# Fitting a nanobody to an EF-Tu/EF1A C-terminal domain

The target is a Leifsonia protein containing a translation elongation factor EF-Tu/EF1A C-terminal domain, and the sequence here may be just one domain of it.

Target sequence: MRVQSIRATVRLLPGGRRSPVSLDRGYRPHLVVTDGDPLGVVIRGVGRARLEPGGDEVEVLVELPYDIDYGALVPGATFSVREGPNVIGTGIVLRRRPSER

Starting nanobody (VHH): QVQLVESGGGLVQPGGRLRLSCAASGFTSTFRLFQWYRQSPGTERELVAAIVSSSGSTDYGDSVKGRFTISRDNAKTTVYLEMNSLKPEDTATYYCSASNTAGRYWGRGTQVTVSS

Here is the predicted structure of the unmutated complex.
């Protein structure tokens, strides 16, 4: 069993969270592609260590660690970022990465 | 209005070369991902190549790796697909795609036919 990942851009909405998100130890929201189930993921930085509410888009590495169907996260797909019931961001899948060690 | 127009398709012999162009207009600075897809009759649309706007990172379908190259011009209004060592199985309609947070946009396609 191999952990798959994707590259994506993510931006936090200005009214979604009160505080920035640290990516240092992995951020664990859900991603929702339109009409899809919430997909648990781990988001890590690719250079930037934080996501700021209302800030610029940040390119991130999204790990897909759980035994669920991530098939909706294809390149070009747009998604919302959720913490529980709250939509706090948006993003786009840029590419899927081959499984690596 | 977002508009994508492909060009550069045509008839070419096996082993030949073609360069496809995709001219993008309308809010082009908002696009984060550009892609080339292809489709032959009776098959599903297949990813050929992709380029990320911010980093310039590229990705390719397995069947075209080492033969095709995706790129963008410095003005970032045109996306290219350089196709080398063309094979009969590369025969397809090639579509340009661009994506932003509002959605994914498609061109009308350009035909590439590889035949001797």
């Amino acid at each position: 069993m191999r952990v798959q990942s994707i590259r994506a851009t993510v931006r936090l909405l200005p009214g979604g969270r009160r505080s920035p998100v640290s990516l240092d130890r992995g951020y664990r929201p859900h991603l929702v592609v339109t009409d899809g189930d919430p997909l648990g993921v781990v988001i890590r930085g690719v250079g930037r260590a934080r996501l700021e509410p209302g800030g610029d888009e940040v390119e991130v590495l999204v790990e897909l660690p759980y035994d669920i169907d991530y098939g909706a996260l294809v390149p070009g797909a747009t998604f919302s970022v959720r913490e529980g019931p709250n939509v706090i961001g948006t993003g786009i899948v840029l590419r899927r990465r081959p499984s690596e060690r | 209005q977002v508009q994508l127009v492909e060009s550069g398709g045509g008839l070419v012999q096996p082993g030949g070369r073609l360069r496809l162009s995709c001219a993008a207009s309308g809010f082009t600075s908002t696009f984060r991902l550009f892609q080339w897809y292809r489709q032959s009759p009776g098959t599903e649309r297949e990813l050929v190549a992709a380029i990320v706007s911010s980093s310039g990172s590229t990705d390719y379908g397995d069947s075209v790796k080492g033969r095709f190259t995706i790129s963008r011009d410095n003005a970032k209004t045109t996306v290219y697909l350089e196709m080398n060592s063309l094979k009969p199985e590369d025969t397809a309609t090639y579509y340009c795609s661009a994506s932003n947070t509002a959605g994914r946009y498609w061109g009308r396609g350009t035909q590439v036919t590889v035949s001797s």

Numbering runs sequentially along each chain. The target's site combines strand residues 9–11, 59, 76–78 and 90–95 with loop residues Glu57, Val74 and Pro75.

All structures and binding changes here come from computation, with nothing measured at the bench. Each variant mutates the working design, the best nanobody so far. At first this is the starting sequence, which cannot be placed reliably on the target.

## Across the binding loops

After T101P in CDR3, how well is the nanobody predicted to bind? Probably about as well as before. Proline restricts the backbone and removes a hydroxyl, but neither version settles on the target, so no contacts can be compared. Thr101 stays.

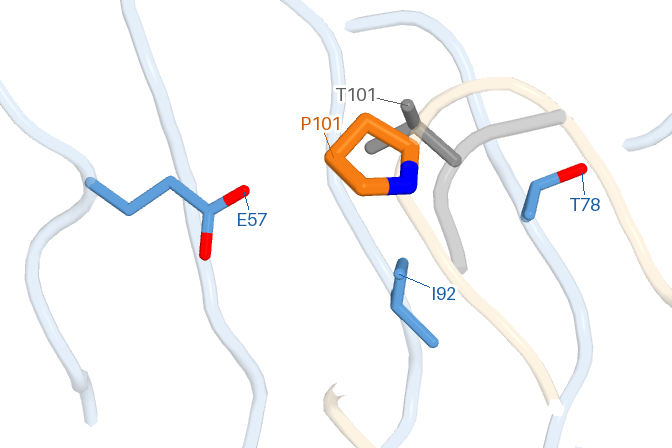
T101P beside the target's Glu57, Thr78 and Ile92, with the old side chain gray, the new one orange and target residues blue. Dashes in these pictures mark polar contacts in a single prediction; a bond that most other predictions lack is treated as absent in the text.

Would L33W in CDR1 make predicted binding worse or better? Worse. Tryptophan is much bulkier than leucine, but with both placements uncertain, contacts cannot explain the decline. Leu33 stays.

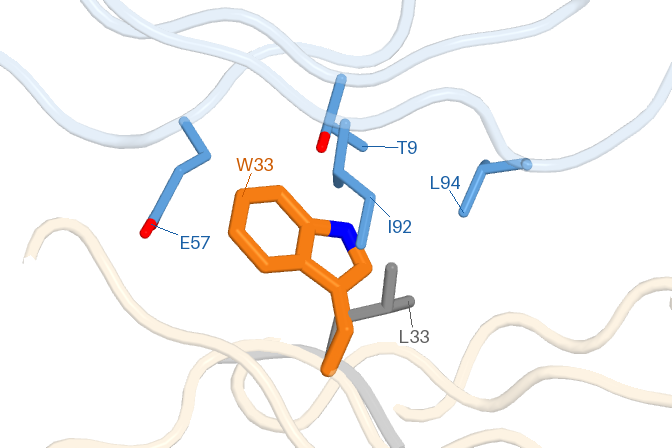
L33W near the target's Thr9, Glu57, Ile92 and Leu94, with the old binder laid onto the new pose.

Does V52I in CDR2 give the target a stronger partner? Yes, a stronger one is predicted. The nanobody now takes a credible position, with Ile52 resting against the target's Leu94 and Arg95. The extra carbon plausibly improves the fit to leucine and to arginine's hydrocarbon stem. V52I joins the working design.

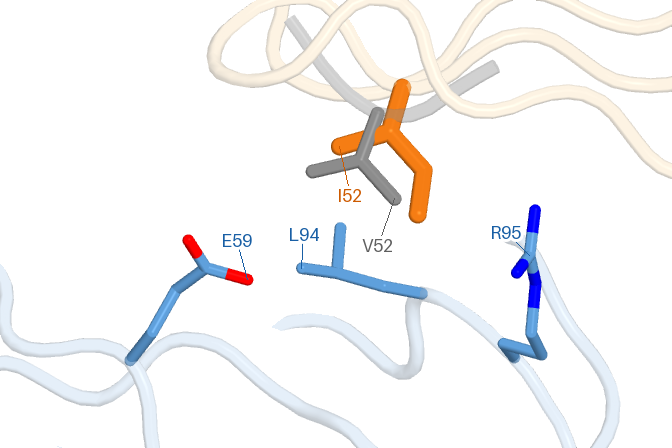
V52I with the target's Glu59, Leu94 and Arg95.

## Along CDR3

Is R104K good or bad news for predicted binding? Bad news. Arginine lies against the target's Gly76, whereas lysine only grazes Pro75 and Gly76. The nanobody's Thr101 gains contact with the target's Gly91, without making up the difference. Since the charge is preserved, arginine's broad, flat tip may be what matters, and it stays.

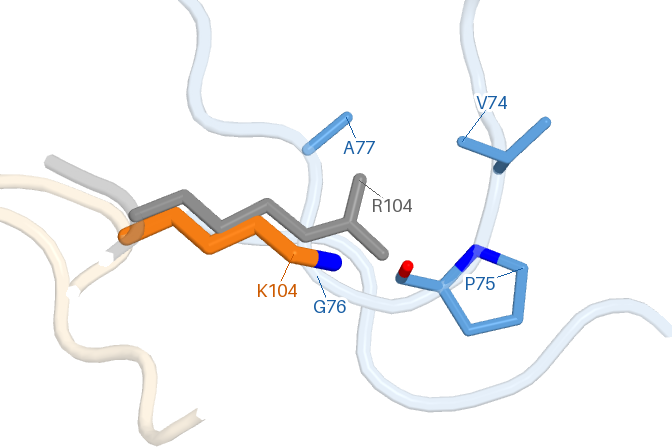
R104K with the target's Val74, Pro75, Gly76 and Ala77.

After G103T, does the modelled nanobody bind more or less tightly? Far less tightly, it seems. Gly103 just brushes the target's Thr78, and threonine leaves the whole placement in doubt. The loop may need glycine's small size or its backbone freedom, so glycine remains.

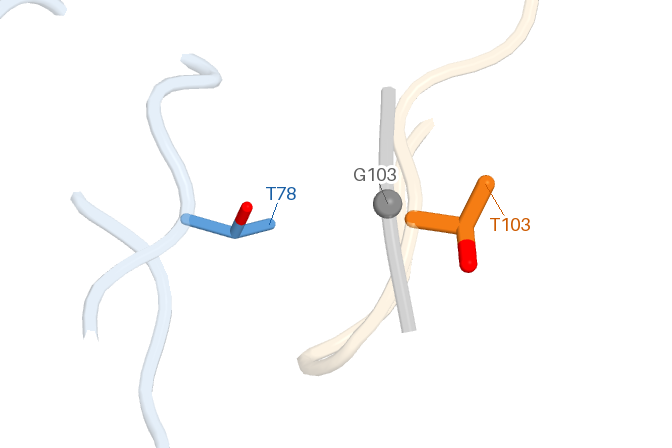
G103T with the target's Thr78.

Would S99Y help or hurt the predicted interaction? It would hurt greatly. Ser99 sits lightly against the target's Gly76 and Ile92, while the tyrosine variant finds no dependable fit. There may be too little room for a ring, and serine is kept.

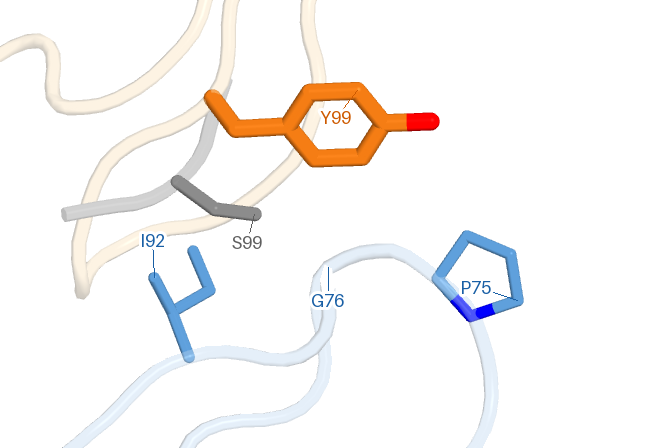
S99Y with the target's Pro75, Gly76 and Ile92.

## CDR2 and the middle of CDR3

How well should the nanobody bind after S54Q in CDR2? Probably less well than before. Ser54 hydrogen-bonds to the target's Glu59, but with glutamine the complex becomes uncertain. Glutamine can also donate hydrogen bonds, so its greater length may be the problem. Ser54 stays.

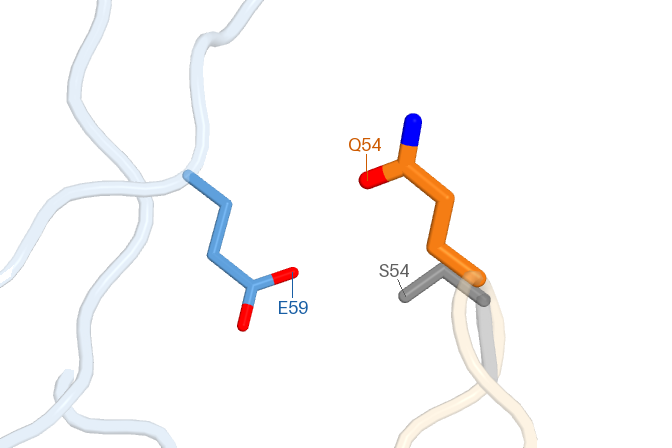
S54Q with the target's Glu59.

Would N100L in CDR3 leave the modelled binder worse or better? Much worse. Asn100 makes only glancing contact with the target's Thr78 and Ile92. A hydrophobic neighbor for Ile92 sounds attractive, yet leucine yields no trustworthy complex, and asparagine is retained.

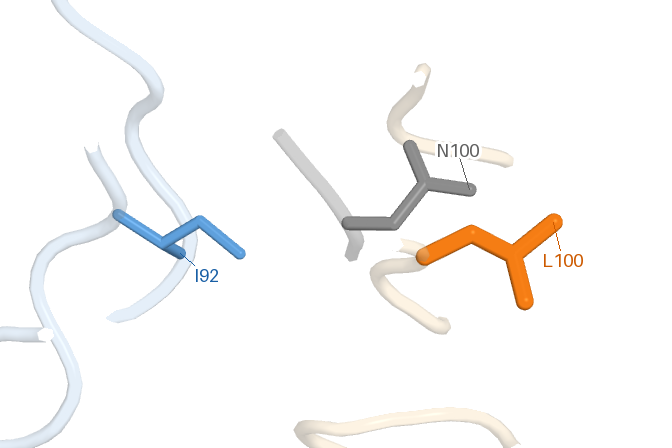
N100L near the target's Ile92, with the variant laid onto the earlier design's pose.

Is a stronger partner predicted with S99L in CDR3? No, a far weaker one. Serine's light touch on the target's Gly76 and Ile92 gives way to an unresolved placement. Together with the tyrosine result, this suggests a need for something small or polar, and Ser99 stays.

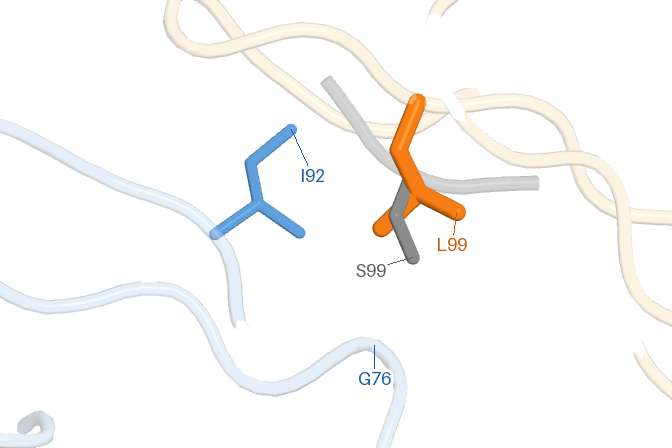
S99L with the target's Gly76 and Ile92.

What news does N100V bring for computed binding, good or bad? Very bad news. Valine is shorter than leucine, yet it too leaves the nanobody without a clear position. Asparagine's faint contacts with the target's Thr78 and Ile92 do not explain this sensitivity. Asn100 remains.

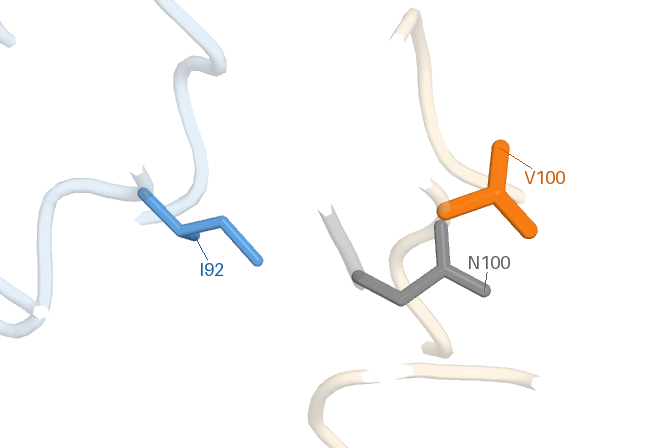
N100V with the target's Ile92.

With I52L in CDR2, is the modelled grip tighter or looser? Much looser, it seems. Isoleucine nestles against the target's Leu94 and Arg95, while its isomer gives no reliable arrangement. Valine also falls short, so the position appears to need both isoleucine's length and its branch near the backbone. Ile52 stays.

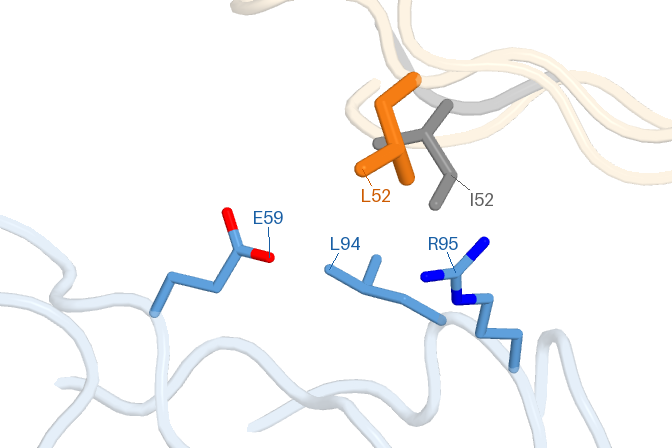
I52L with the target's Glu59, Leu94 and Arg95.

Is N100D in CDR3 expected to help or hurt? To hurt, and badly. Aspartate nearly matches the shape of the asparagine that skims the target's Thr78 and Ile92, but the placement again becomes doubtful. All three replacements remove the amide, which may support the loop's conformation. Asn100 is kept.

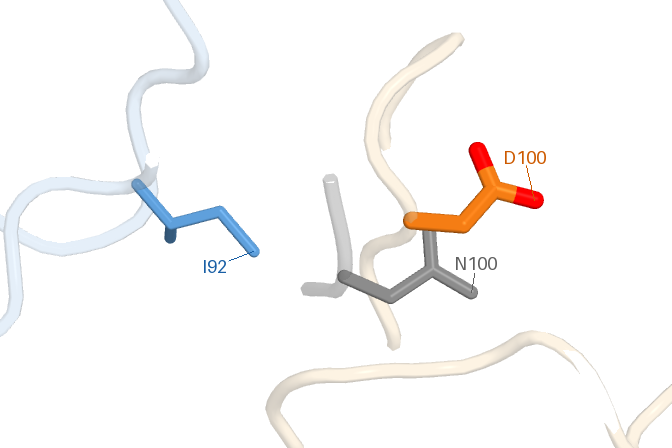
N100D with the target's Ile92.

## CDR3 and neighboring CDR1

After R104Y in CDR3, how good is predicted binding? Probably far poorer than before. Arginine rests on the target's Gly76, whereas tyrosine leaves no convincing complex. A flat group alone is apparently insufficient, just as lysine's charge alone is. Arg104 stays.

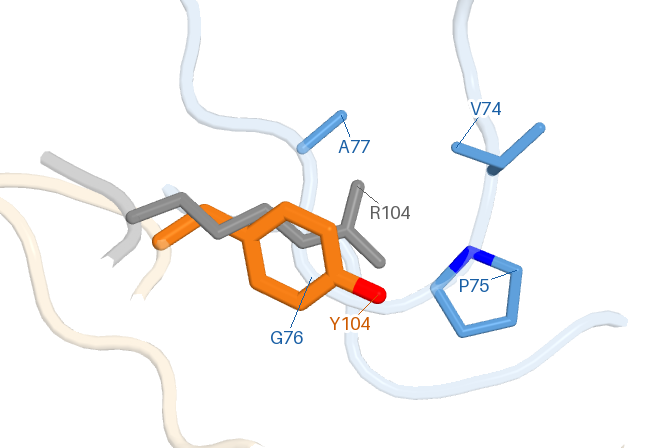
R104Y with the target's Val74, Pro75, Gly76 and Ala77.

Would R32L in CDR1 worsen or improve computed binding? It would worsen it sharply. Arg32 presses against the target's Thr9 and Ile92 and forms a salt bridge with its Glu57. Leucine lacks that reach and charge, a likely reason the nanobody no longer settles. Arginine remains.

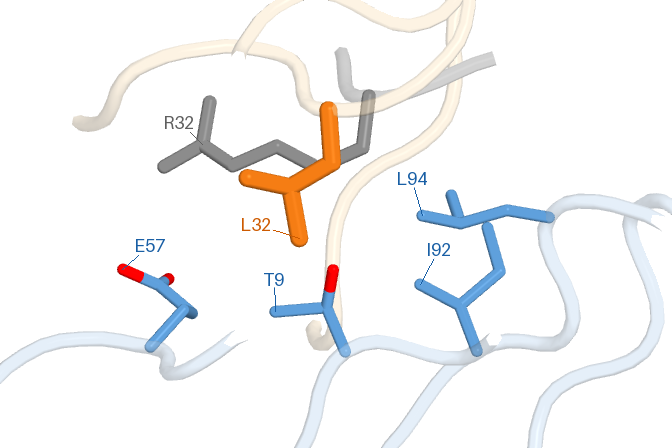
R32L with the target's Thr9, Glu57, Ile92 and Leu94.

Does T101Q in CDR3 make a stronger partner for the target? Yes, by prediction it does. Threonine already leans on the target's Glu57 and Ile92. Glutamine keeps both contacts and adds hydrogen bonds to the target's Thr9, Glu57, Thr90 and the backbone of Gly91. Its longer arm, ending in an amide that both donates and accepts hydrogen bonds, seems well matched to this polar patch. T101Q enters the working design.

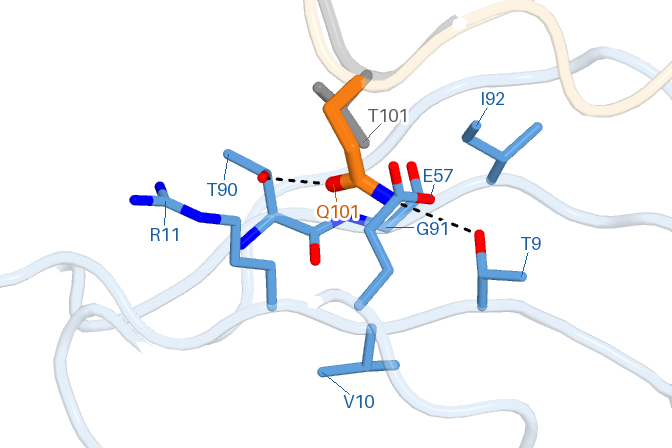
T101Q with the target's Thr9, Glu57, Thr90, Gly91 and Ile92.

Is R104T in CDR3 welcome or unwelcome news for predicted binding? Most unwelcome. With short, neutral threonine replacing the arginine that meets the target's Gly76, the placement is no longer dependable. All three substitutions suggest that arginine's combination of reach, charge and shape matters, so it stays.

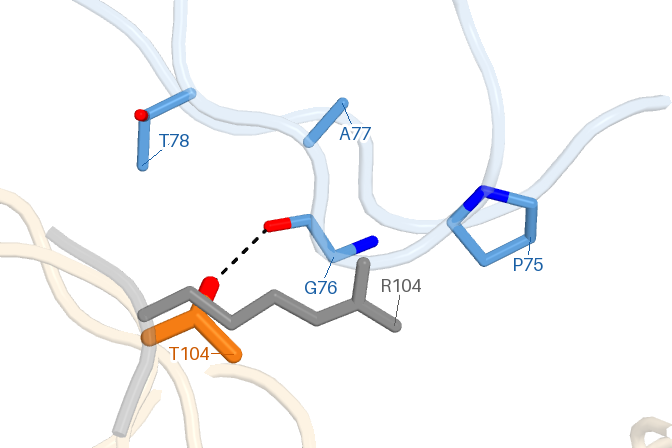
R104T with the target's Pro75, Gly76, Ala77 and Thr78.

## The CDR2 and CDR1 flanks

After S57D in CDR2, does the modelled nanobody hold on more or less firmly? More firmly, it seems. Serine hydrogen-bonds to the target's Arg95, while the new aspartate only brushes it. However, the nanobody's nearby Asp59 now forms a salt bridge with that arginine. The benefit may therefore be indirect, with the added negative charge favoring a better arrangement around Arg95. The working design takes on S57D.

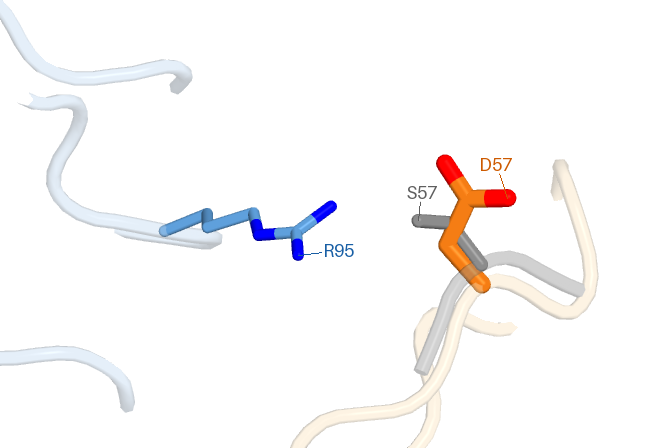
S57D with the target's Arg95.

Would Q35F at the CDR1 edge help or hurt the computed interaction? It would hurt considerably. Glutamine hydrogen-bonds to the backbone of the target's Pro75, whereas phenylalanine simply lies against Pro75 and Gly76. The nanobody's Leu33 trades the target's Pro75 for Ile92, its Asp59 loses the salt bridge to Arg95, and its Ser99 loses a hydrogen bond it has by now made to the Gly76 backbone. The ring appears to shift the interface at the expense of polar contacts. Gln35 stays.

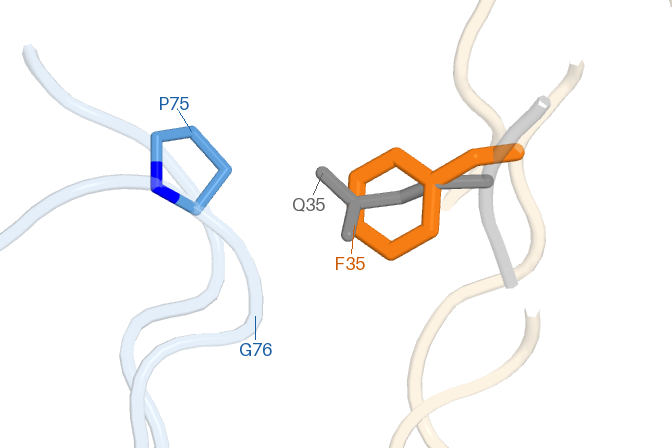
Q35F with the target's Pro75 and Gly76.

## What this target wants

The best design overall carries V52I, T101Q and S57D. It is predicted to bind far better than the starting nanobody, and its interface is modelled with confidence.

Final sequence: QVQLVESGGGLVQPGGRLRLSCAASGFTSTFRLFQWYRQSPGTERELVAAIISSSGDTDYGDSVKGRFTISRDNAKTTVYLEMNSLKPEDTATYYCSASNQAGRYWGRGTQVTVSS

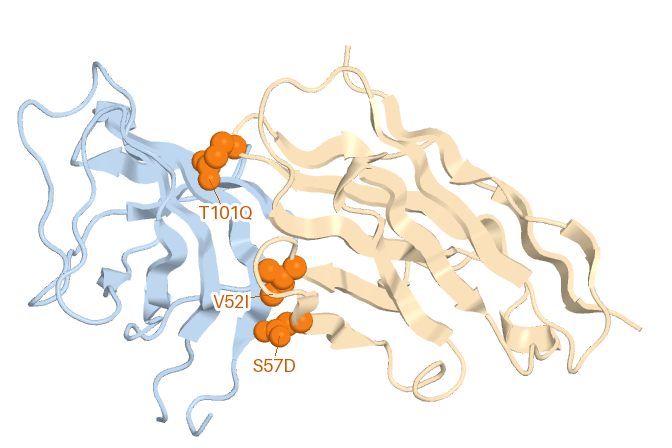
The whole final complex, with the target pale blue, the binder pale orange and the side chains that differ from the start as orange spheres.

The predictions favor a compact hydrophobic contact supported by well-placed polar groups. The nanobody's Ile52 fits against the target's Leu94 and Arg95, and its Leu33 meets Pro75 and Leu94. The target's acidic residues suit donors of the right length: Arg32 pairs with Glu57, Ser54 with Glu59, and Gln101 links Glu57 to Thr9, Thr90 and Gly91. Near the target's Arg95, acidic side chains are favored at nanobody positions 57 and 59, with Asp59 making the salt bridge.

At the target's Pro75 and Gly76, the predictions favor hydrogen bonds to the backbone, supplied by the nanobody's Gln35, Ser99 and Arg104. They also favor keeping its Asn100 and Gly103, despite their slight contacts. They argue against aromatic rings at nanobody positions 35, 99 and 104, and against exchanging polar side chains for hydrophobic ones at 32, 99 and 100. Even conservative swaps deserve caution, since I52L, R104K and N100D all weaken predicted binding.